The surface this binder covers on its target, a 3-hydroxyacyl-(acyl carrier protein) dehydratase, is mostly greasy. Loops contribute Pro11, Met16, Val82, Met84 and Leu85, and helices add Phe45, Leu58, Ala62, Leu150 and Leu153. Two charges stand out: acidic Glu59 and basic Arg89. The binder is a nanobody, numbered sequentially along the chain shown. In the starting design its Arg52 pairs with target Glu59, while its Leu54, Leu57, Leu101 and Phe104 cover greasy ground. Structures and outcomes alike are computed; every change in binding described here is predicted, and none has been measured.

Target sequence: MSMLSADHYLPHESPMVLLDKVLSVTEETALCSVVVSENGVLAPFLNARGALPAWYALELIAQTVGVWSGWHGAQSGEPPQVGMLLGGRALKCSVPEFAAGSELFISVSMVLRDEKLASFEGVICIKQEKDNLQVAKGRLNTYQPDKDELIKLTQGKQE

Starting design, the first reference: QVQLQESGGGLVQAGGSLRLSCAASGGIDDSYPMAWFRQAPGKAREFAAGIRLLSGLTDYEDSVKGRFTISRDNAKNTMYLQMNSLKPEDTAVYYCAATQLVIFGARISAEYVSYWGKGTQVTVSS

Modelled complex:
């Protein structure tokens, strides 16, 4: 698998990319990983124990959706697209934090697409010796505005 | 109608502090990403600090990291920028910004800001 870093598929200029690797992208799915480490992308967000508070899970899921979108755009020469996040829903975490040293695996699957609307289900797992442990799950609903809608949504013009 | 009103700018000596406020009204609440941008004379408007929508993550431009602190008071619907250890190069008009638009993983971009305040001048004398 060709492994470009996650920041390649996300809008650049951001020290806020919270993912390390893109492991796979399919037509309706994406899988990314990140290590909970003081020497990595998550360093600014770690608590005193060096752990990542679990409420960051929804941001990790959201950025993995962004990787899915950016990868498909790159295949056709398109830049990363702006969207609207209509809501993050149903975040469930089985732990209060992700321990220092953990490698987190974030998967997203498109579960609904209707024109400009899409819904993604995201899951975060930690790999164990025999099995993956699911530690978080959430859902994101997104809307992809067209150019006319973008004009209305910028420069203070709303309807 | 959505409005953003900045206050708290002024003249300060290098090494000093200021606290900027941005009061939001007309339908902006804690579900909107918000940010401070600044524009020095003769330069482009640049991102200084921001708060992301879902996570509440704070994001700082490298030149202000460690000196500026962004925060939000949801009860007052007001965002703050605490600016410490001010330097002459911090002299700029500071703008409050809010948006419904996101590019996942990205810092808020000026081109996708939905609402701008009118700006407040910060002048740091040497």

Problem: Is arginine in place of the binder's Gly105, in CDR3, deleterious to predicted binding of the target?

Solution: Yes, deleterious; the reference stays. Gly105 makes a hydrogen bond to target Ser14 through its backbone. The model does not place Arg105 reliably, so the fate of that bond is unclear. A likely reason is size: a long, charged side chain must fit where glycine has none.

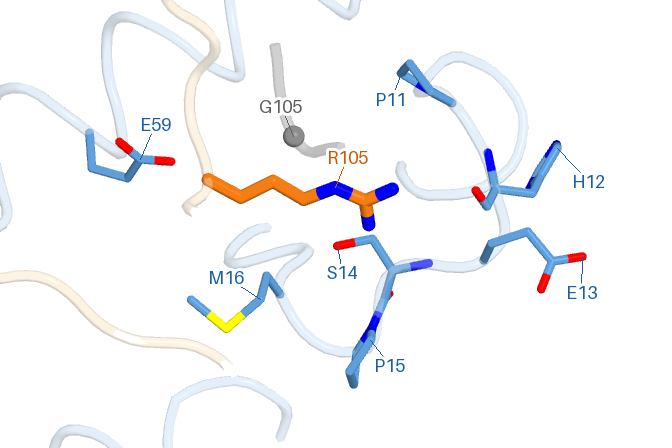
Close-up of arginine in place of Gly105, laid onto the earlier design's pose, with the old side chain gray, the new one orange and target residues, including Ser14, Met16 and Glu59, blue. In every panel, a dashed line is a polar contact in that particular model; only those that persist from model to model count as bonds in the text.

Problem: Rate this triple substitution as a modification to the binder's predicted binding: alanine in place of Pro33 (CDR1), valine in place of Ile103 and lysine in place of Ala106 (both CDR3).

Solution: Beneficial, most likely, and the variant becomes the reference. Position 33 has no steady target contact before or after. Val103 keeps Ile103's contacts with target Pro11 and Val82. Ala106 rests on Pro11, whereas Lys106 only grazes Ser14 and Met16. Elsewhere, the binder's Ser55 gains a hydrogen bond to Glu59, but Arg52 loses one to Ser14. These mixed changes do not show which substitution helps.

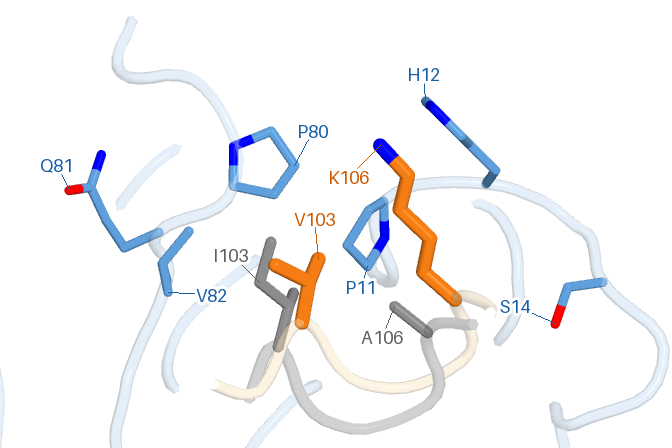
Close-up of valine in place of Ile103 and lysine in place of Ala106, with target residues including Pro11, Ser14 and Val82.

Problem: Is the interaction with the target likely to be reinforced by isoleucine in place of the binder's Val102, in CDR3?

Solution: No, likely left as is, by the prediction; the reference stays. Both residues pair backbone to backbone with target Gly83, and Ile102 also reaches Leu85. The slightly larger side chain probably adds too little to matter beside an unchanged backbone bond.

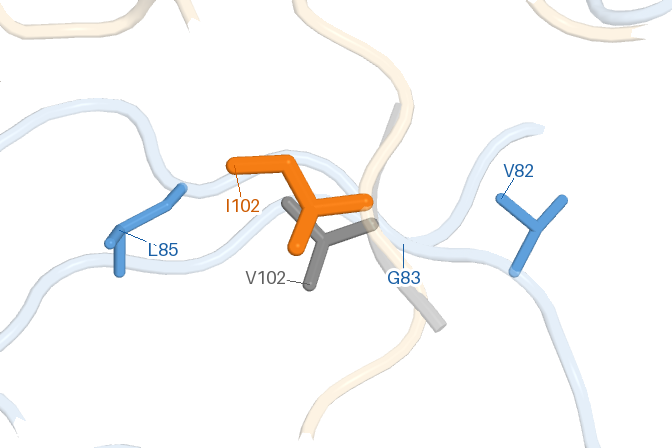
Close-up of isoleucine in place of Val102, with target residues Val82, Gly83 and Leu85.

Problem: If I introduce tyrosine in place of the binder's Val113, late in CDR3, does predicted binding go down?

Solution: Yes, it drops, and the reference stays. Val113 has only a slight contact with target Thr154, and Tyr113 has no more. Meanwhile, binder residues Ser31, Leu54 and Leu101 lose contacts with target Leu86, Gly88 and Leu153 respectively. The bulkier ring may disturb the fit without earning a contact of its own.

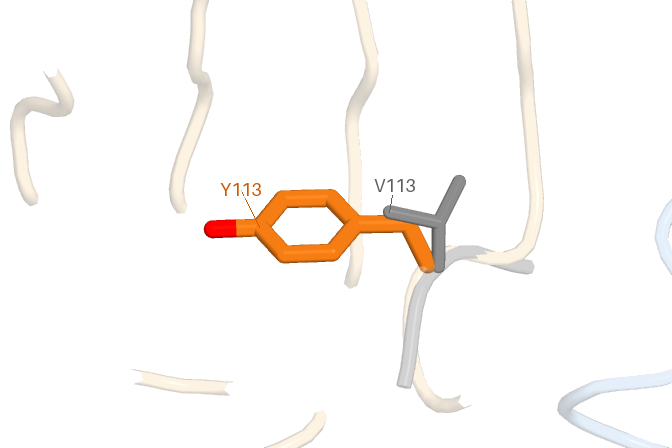
Close-up of tyrosine in place of Val113, where no target residue is close enough to be drawn.

Problem: I would appreciate it if you could let me know whether tyrosine in place of the binder's Leu54, in CDR2, tends to improve or spoil predicted binding.

Solution: It tends to improve it, by a large margin, and the variant becomes the reference. Leu54 sits against target Leu58, Gly87 and Gly88. Tyr54 covers Leu58, Glu59, Ala62 and Leu85, and hydrogen-bonds to Glu59. The binder's Arg52 gives up its salt bridge with Glu59 and settles on Met16. Tyrosine plausibly suits this spot because it offers both a greasy ring and a polar hydroxyl.

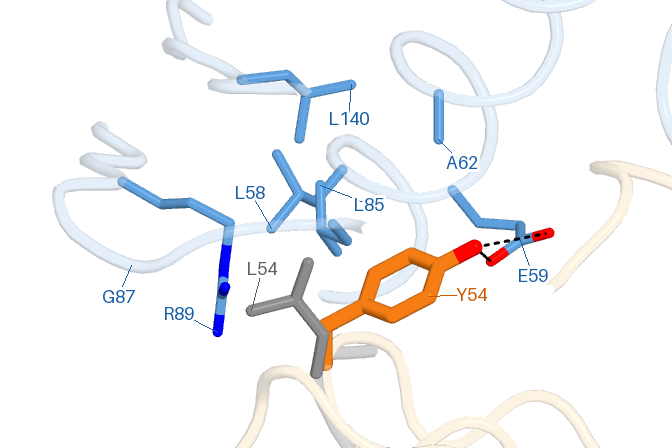
Close-up of tyrosine in place of Leu54, with target residues including Leu58, Glu59, Ala62 and Leu85.

Problem: Is tryptophan in place of the binder's Ser31, in CDR1, deleterious to predicted binding?

Solution: Yes, deleterious; the reference stays. Ser31 makes only slight contact with target Leu85 and Arg89. Trp31 lies against Leu58, Leu85, Gly87, Gly88 and Leu140. More contact accompanies a worse prediction, and the contacts do not explain why.

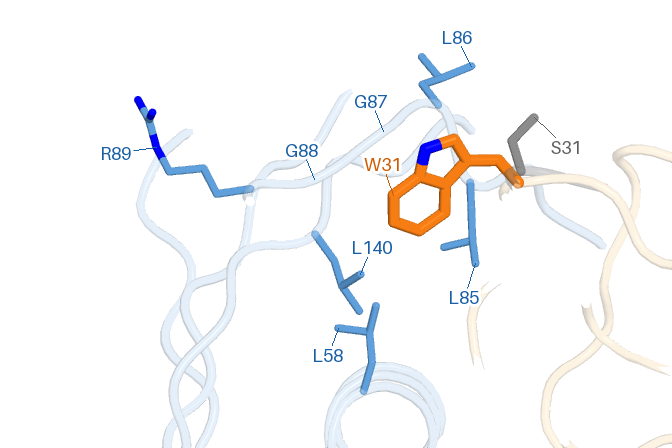
Close-up of tryptophan in place of Ser31, with target residues including Leu58, Leu85, Gly88 and Leu140.

Problem: Rate histidine in place of the binder's Lys106, in CDR3, as a modification to predicted binding.

Solution: Neutral, most likely, so the reference stays. In this reference Lys106 lies against target Pro11, and His106 does the same, which may be why little changes. The binder's Asp30 also gains a salt bridge with target Arg89, without a clear predicted benefit.

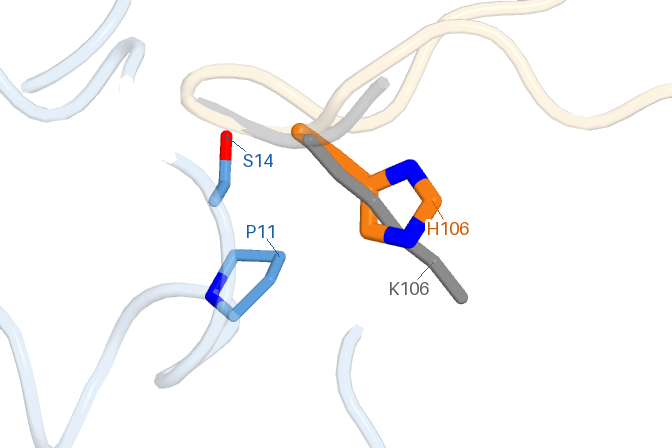
Close-up of histidine in place of Lys106, with target residues Pro11 and Ser14.

Problem: Is the interaction likely to be reinforced by leucine in place of the binder's Tyr54, isoleucine in place of Val103 and glycine in place of Lys106?

Solution: No, likely undermined, and the predicted loss is large; the reference stays. Leu54 keeps only Leu58 of Tyr54's target contacts and loses the hydrogen bond to Glu59. Ile103 adds Pro11 to Val82, while Gly106 merely grazes the loop around Pro11. The binder's Arg52 regains its salt bridge with Glu59, yet the total is still poor. Losing tyrosine's ring and hydroxyl is a plausible cause, though the three changes are not separated.

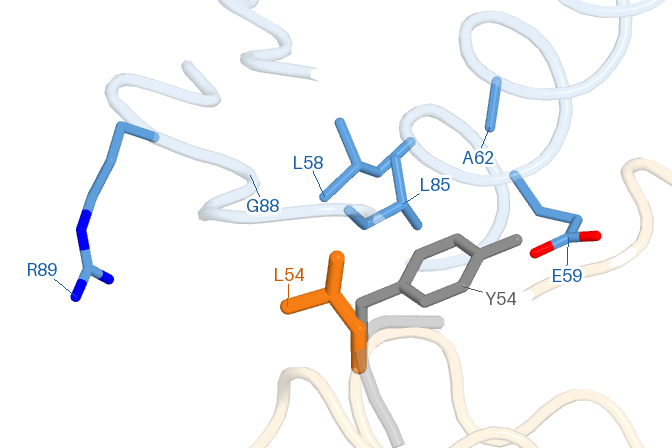
Close-up of leucine in place of Tyr54, with target residues including Leu58, Glu59, Ala62 and Leu85.

Problem: If I introduce isoleucine in place of the binder's Arg52 (CDR2) and leucine in place of its Tyr112 (CDR3), does predicted binding go down?

Solution: Yes, it drops, and far; the reference stays. Ile52 still rests on target Met16 and Leu112 on Val82. The visible loss is the hydrogen bond from the binder's Ser55 to Glu59. Giving up polar groups at both positions may cost something, but the pair cannot be untangled.

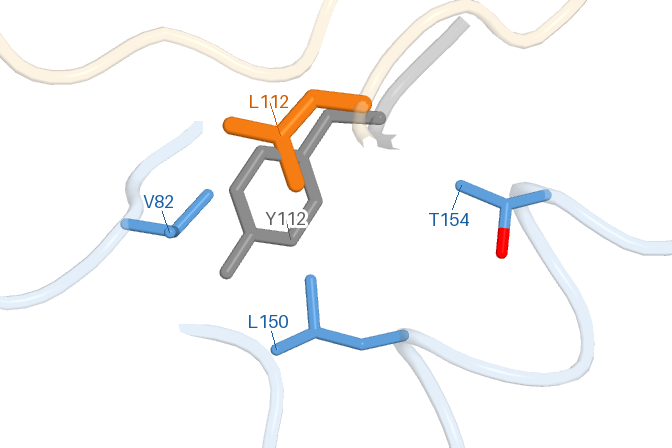
Close-up of leucine in place of Tyr112, with target residues Val82, Leu150 and Thr154.

Problem: Please let me know whether phenylalanine in place of the binder's Tyr54, together with glutamate in place of its Gln100 (CDR3), tends to improve or spoil predicted binding.

Solution: It tends to spoil it, severely, so the reference stays. Phe54 touches the same target residues as Tyr54 but lacks the hydrogen bond to Glu59. Glu100 still sits on Met84. The missing hydroxyl fits the result, though the new negative charge at 100 may share the blame.

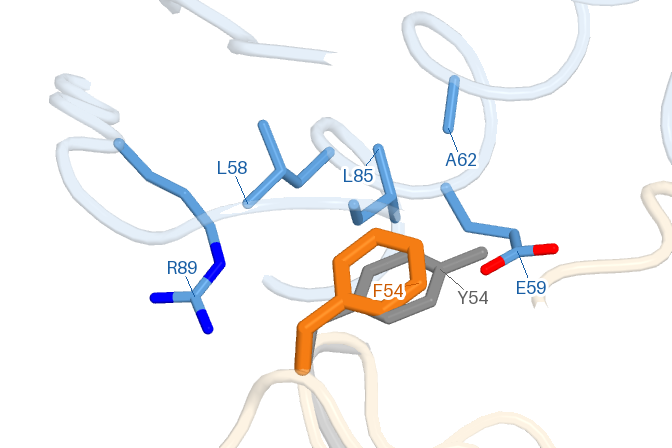
Close-up of phenylalanine in place of Tyr54, with target residues including Leu58, Glu59, Ala62 and Leu85.

Problem: Is a variant with valine in place of the binder's Arg52, tyrosine in place of Ser55 and valine in place of Arg107 deleterious to predicted binding?

Solution: Yes, deleterious, and strongly so; the reference stays. Arg52 rests on target Met16, Ser55 hydrogen-bonds to Glu59, and Arg107 lightly meets Ser14, Pro15 and Met16. None of the three replacements is placed reliably. Removing two positive charges and enlarging a small serine could each hurt, but no single culprit emerges.

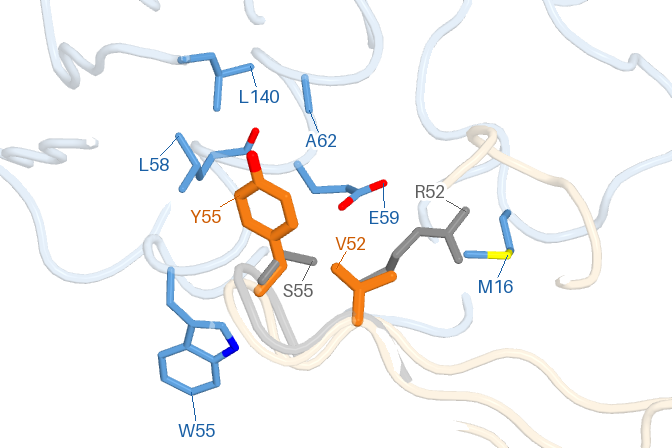
Close-up of tyrosine in place of Ser55 and valine in place of Arg52, laid onto the earlier design's pose, with target residues including Met16, Leu58 and Glu59.

Problem: Rate arginine in place of the binder's Gln100 combined with isoleucine in place of its Val102 as a modification to predicted binding.

Solution: Beneficial, most likely, and the variant becomes the reference. Arg100 stays on target Met84, and its side chain gains a hydrogen bond to the backbone of Leu85. Ile102 keeps the backbone pairing with Gly83. The same isoleucine is neutral alone in an earlier reference, which points towards Arg100 without proving it.

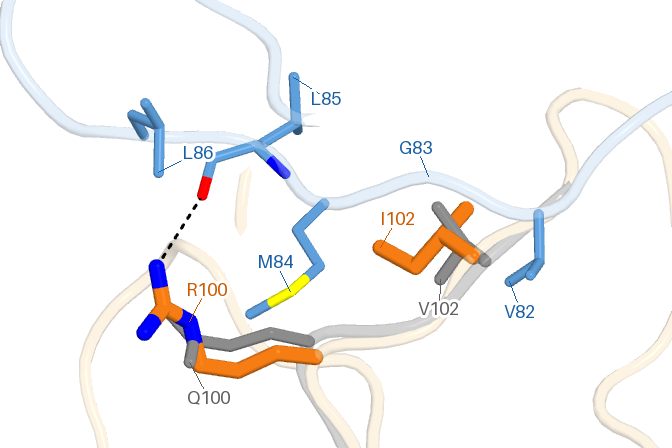
Close-up of arginine in place of Gln100 and isoleucine in place of Val102, with target residues including Gly83, Met84 and Leu85.

Problem: Is the interaction likely to be reinforced by glutamate in place of the binder's Asp30 (CDR1), phenylalanine in place of Leu57 (CDR2) and arginine in place of Lys106?

Solution: No, likely undermined, with a large predicted loss; the reference stays. Asp30 forms a salt bridge with target Arg89, which the longer Glu30 only grazes. Phe57 keeps all of Leu57's contacts, and Arg106 even adds a salt bridge with Glu13. The lost Asp30 pairing is a reasonable suspect, not an isolated one.

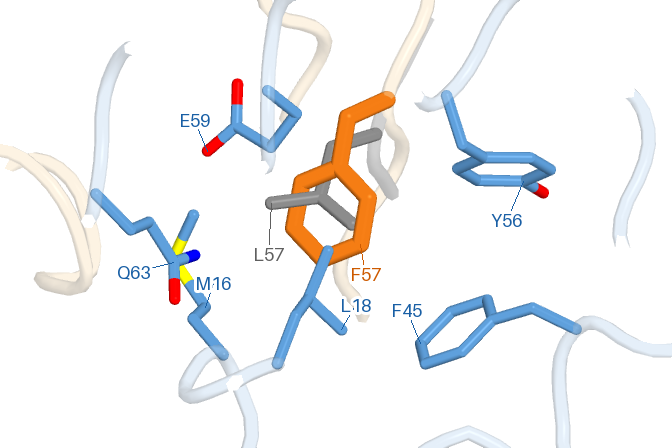
Close-up of phenylalanine in place of Leu57, with target residues including Met16, Phe45, Tyr56 and Glu59.

Problem: If I introduce leucine in place of the binder's Tyr54, methionine in place of Ile102 and isoleucine in place of Val103, does predicted binding go down?

Solution: Yes, it drops sharply, and the reference stays. Leu54 keeps target Leu58 and Leu85 but loses Ala62 and the hydrogen bond to Glu59. Met102 preserves the backbone bond to Gly83, and Ile103 adds Pro11. Arg52 again pairs with Glu59. Losing tyrosine's mixed character probably matters, although the other two changes remain possible contributors.

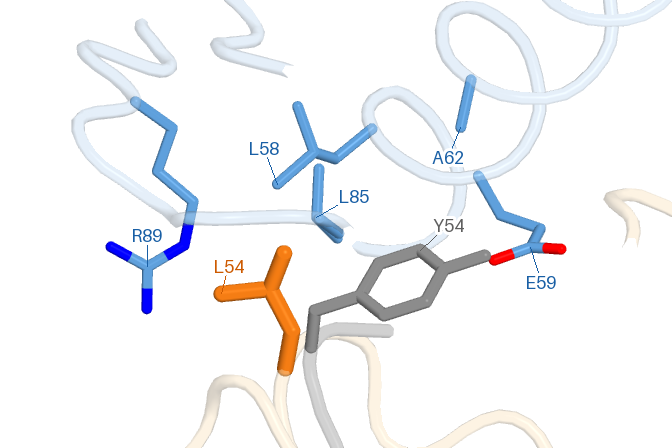
Close-up of leucine in place of Tyr54, with target residues including Leu58, Glu59, Ala62 and Leu85.

Problem: Please let me know whether asparagine in place of the binder's Asp30 with lysine in place of its Arg107 tends to improve or spoil predicted binding.

Solution: It tends to spoil it, by a wide margin; the reference stays. Asn30 has no charge to pair with target Arg89, and only a hydrogen bond from its backbone remains there. Lys107, like Arg107, just grazes Met16. The lost charge pair is the clearest change.

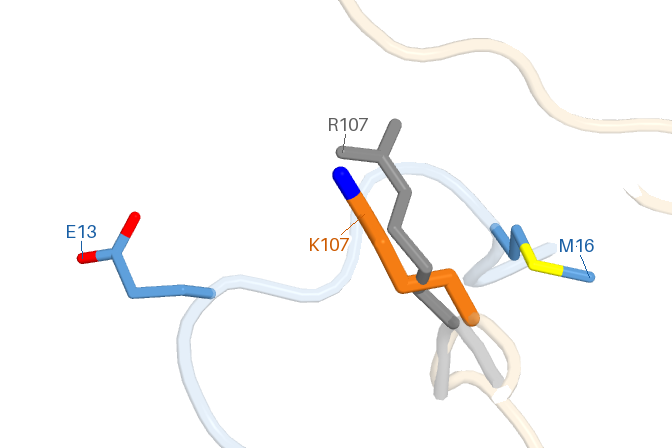
Close-up of lysine in place of Arg107, with target residues Glu13 and Met16.

Problem: Is lysine in place of the binder's Arg107, on its own, deleterious to predicted binding?

Solution: Yes, deleterious, though less so than with asparagine at position 30; the reference stays. Lys107 keeps the positive charge and meets target Glu13 and Met16 only lightly, so the contacts do not explain the loss. The comparison suggests that Asp30 matters in its own right.

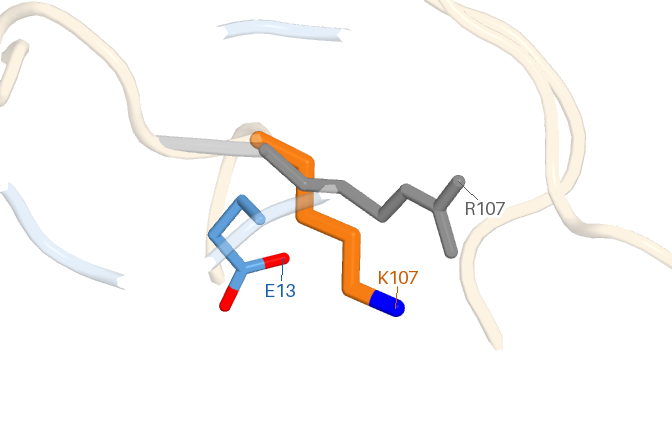
Close-up of lysine in place of Arg107, with target residue Glu13.

The best design overall is therefore the last reference, carrying Ala33, Tyr54, Arg100, Ile102, Val103 and Lys106. It is predicted to bind far better than the start.

Final design: QVQLQESGGGLVQAGGSLRLSCAASGGIDDSYAMAWFRQAPGKAREFAAGIRLYSGLTDYEDSVKGRFTISRDNAKNTMYLQMNSLKPEDTAVYYCAATRLIVFGKRISAEYVSYWGKGTQVTVSS

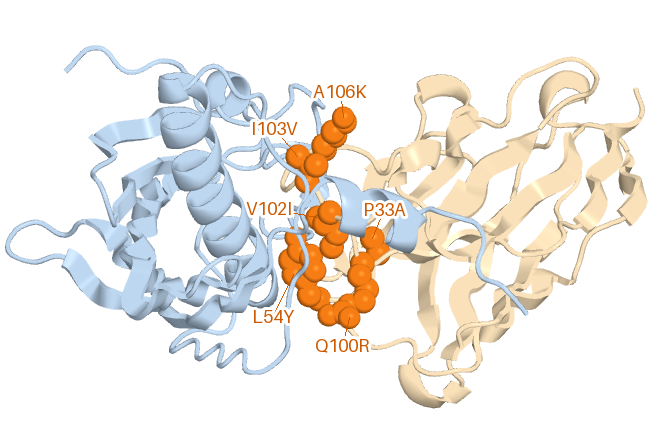
The whole final complex, with the target pale blue, the binder pale orange and the side chains that differ from the start as orange spheres.

Problem: What does this target want from a binder?

Solution: The predictions favor, most clearly, a tyrosine at binder position 54, where a ring meets Leu58, Ala62 and Leu85 and a hydroxyl reaches Glu59. Leucine is far worse there alone, and phenylalanine fares badly in company. They also favor aspartate at 30 facing Arg89, and probably arginine at 100, near Met84 and Leu85. Arginine at 107 is preferred to lysine for reasons the contacts do not reveal. Arg52 and Ser55 look worth keeping, on evidence from combined changes only. Greasy Leu57, Leu101 and Phe104 cover much of the nonpolar surface, and position 102 pairs through its backbone, so valine and isoleucine serve about equally. Position 106 accepts lysine or histidine. What to avoid is bulk at 31, 105 and 113: added size, even with added contact, is not predicted to pay.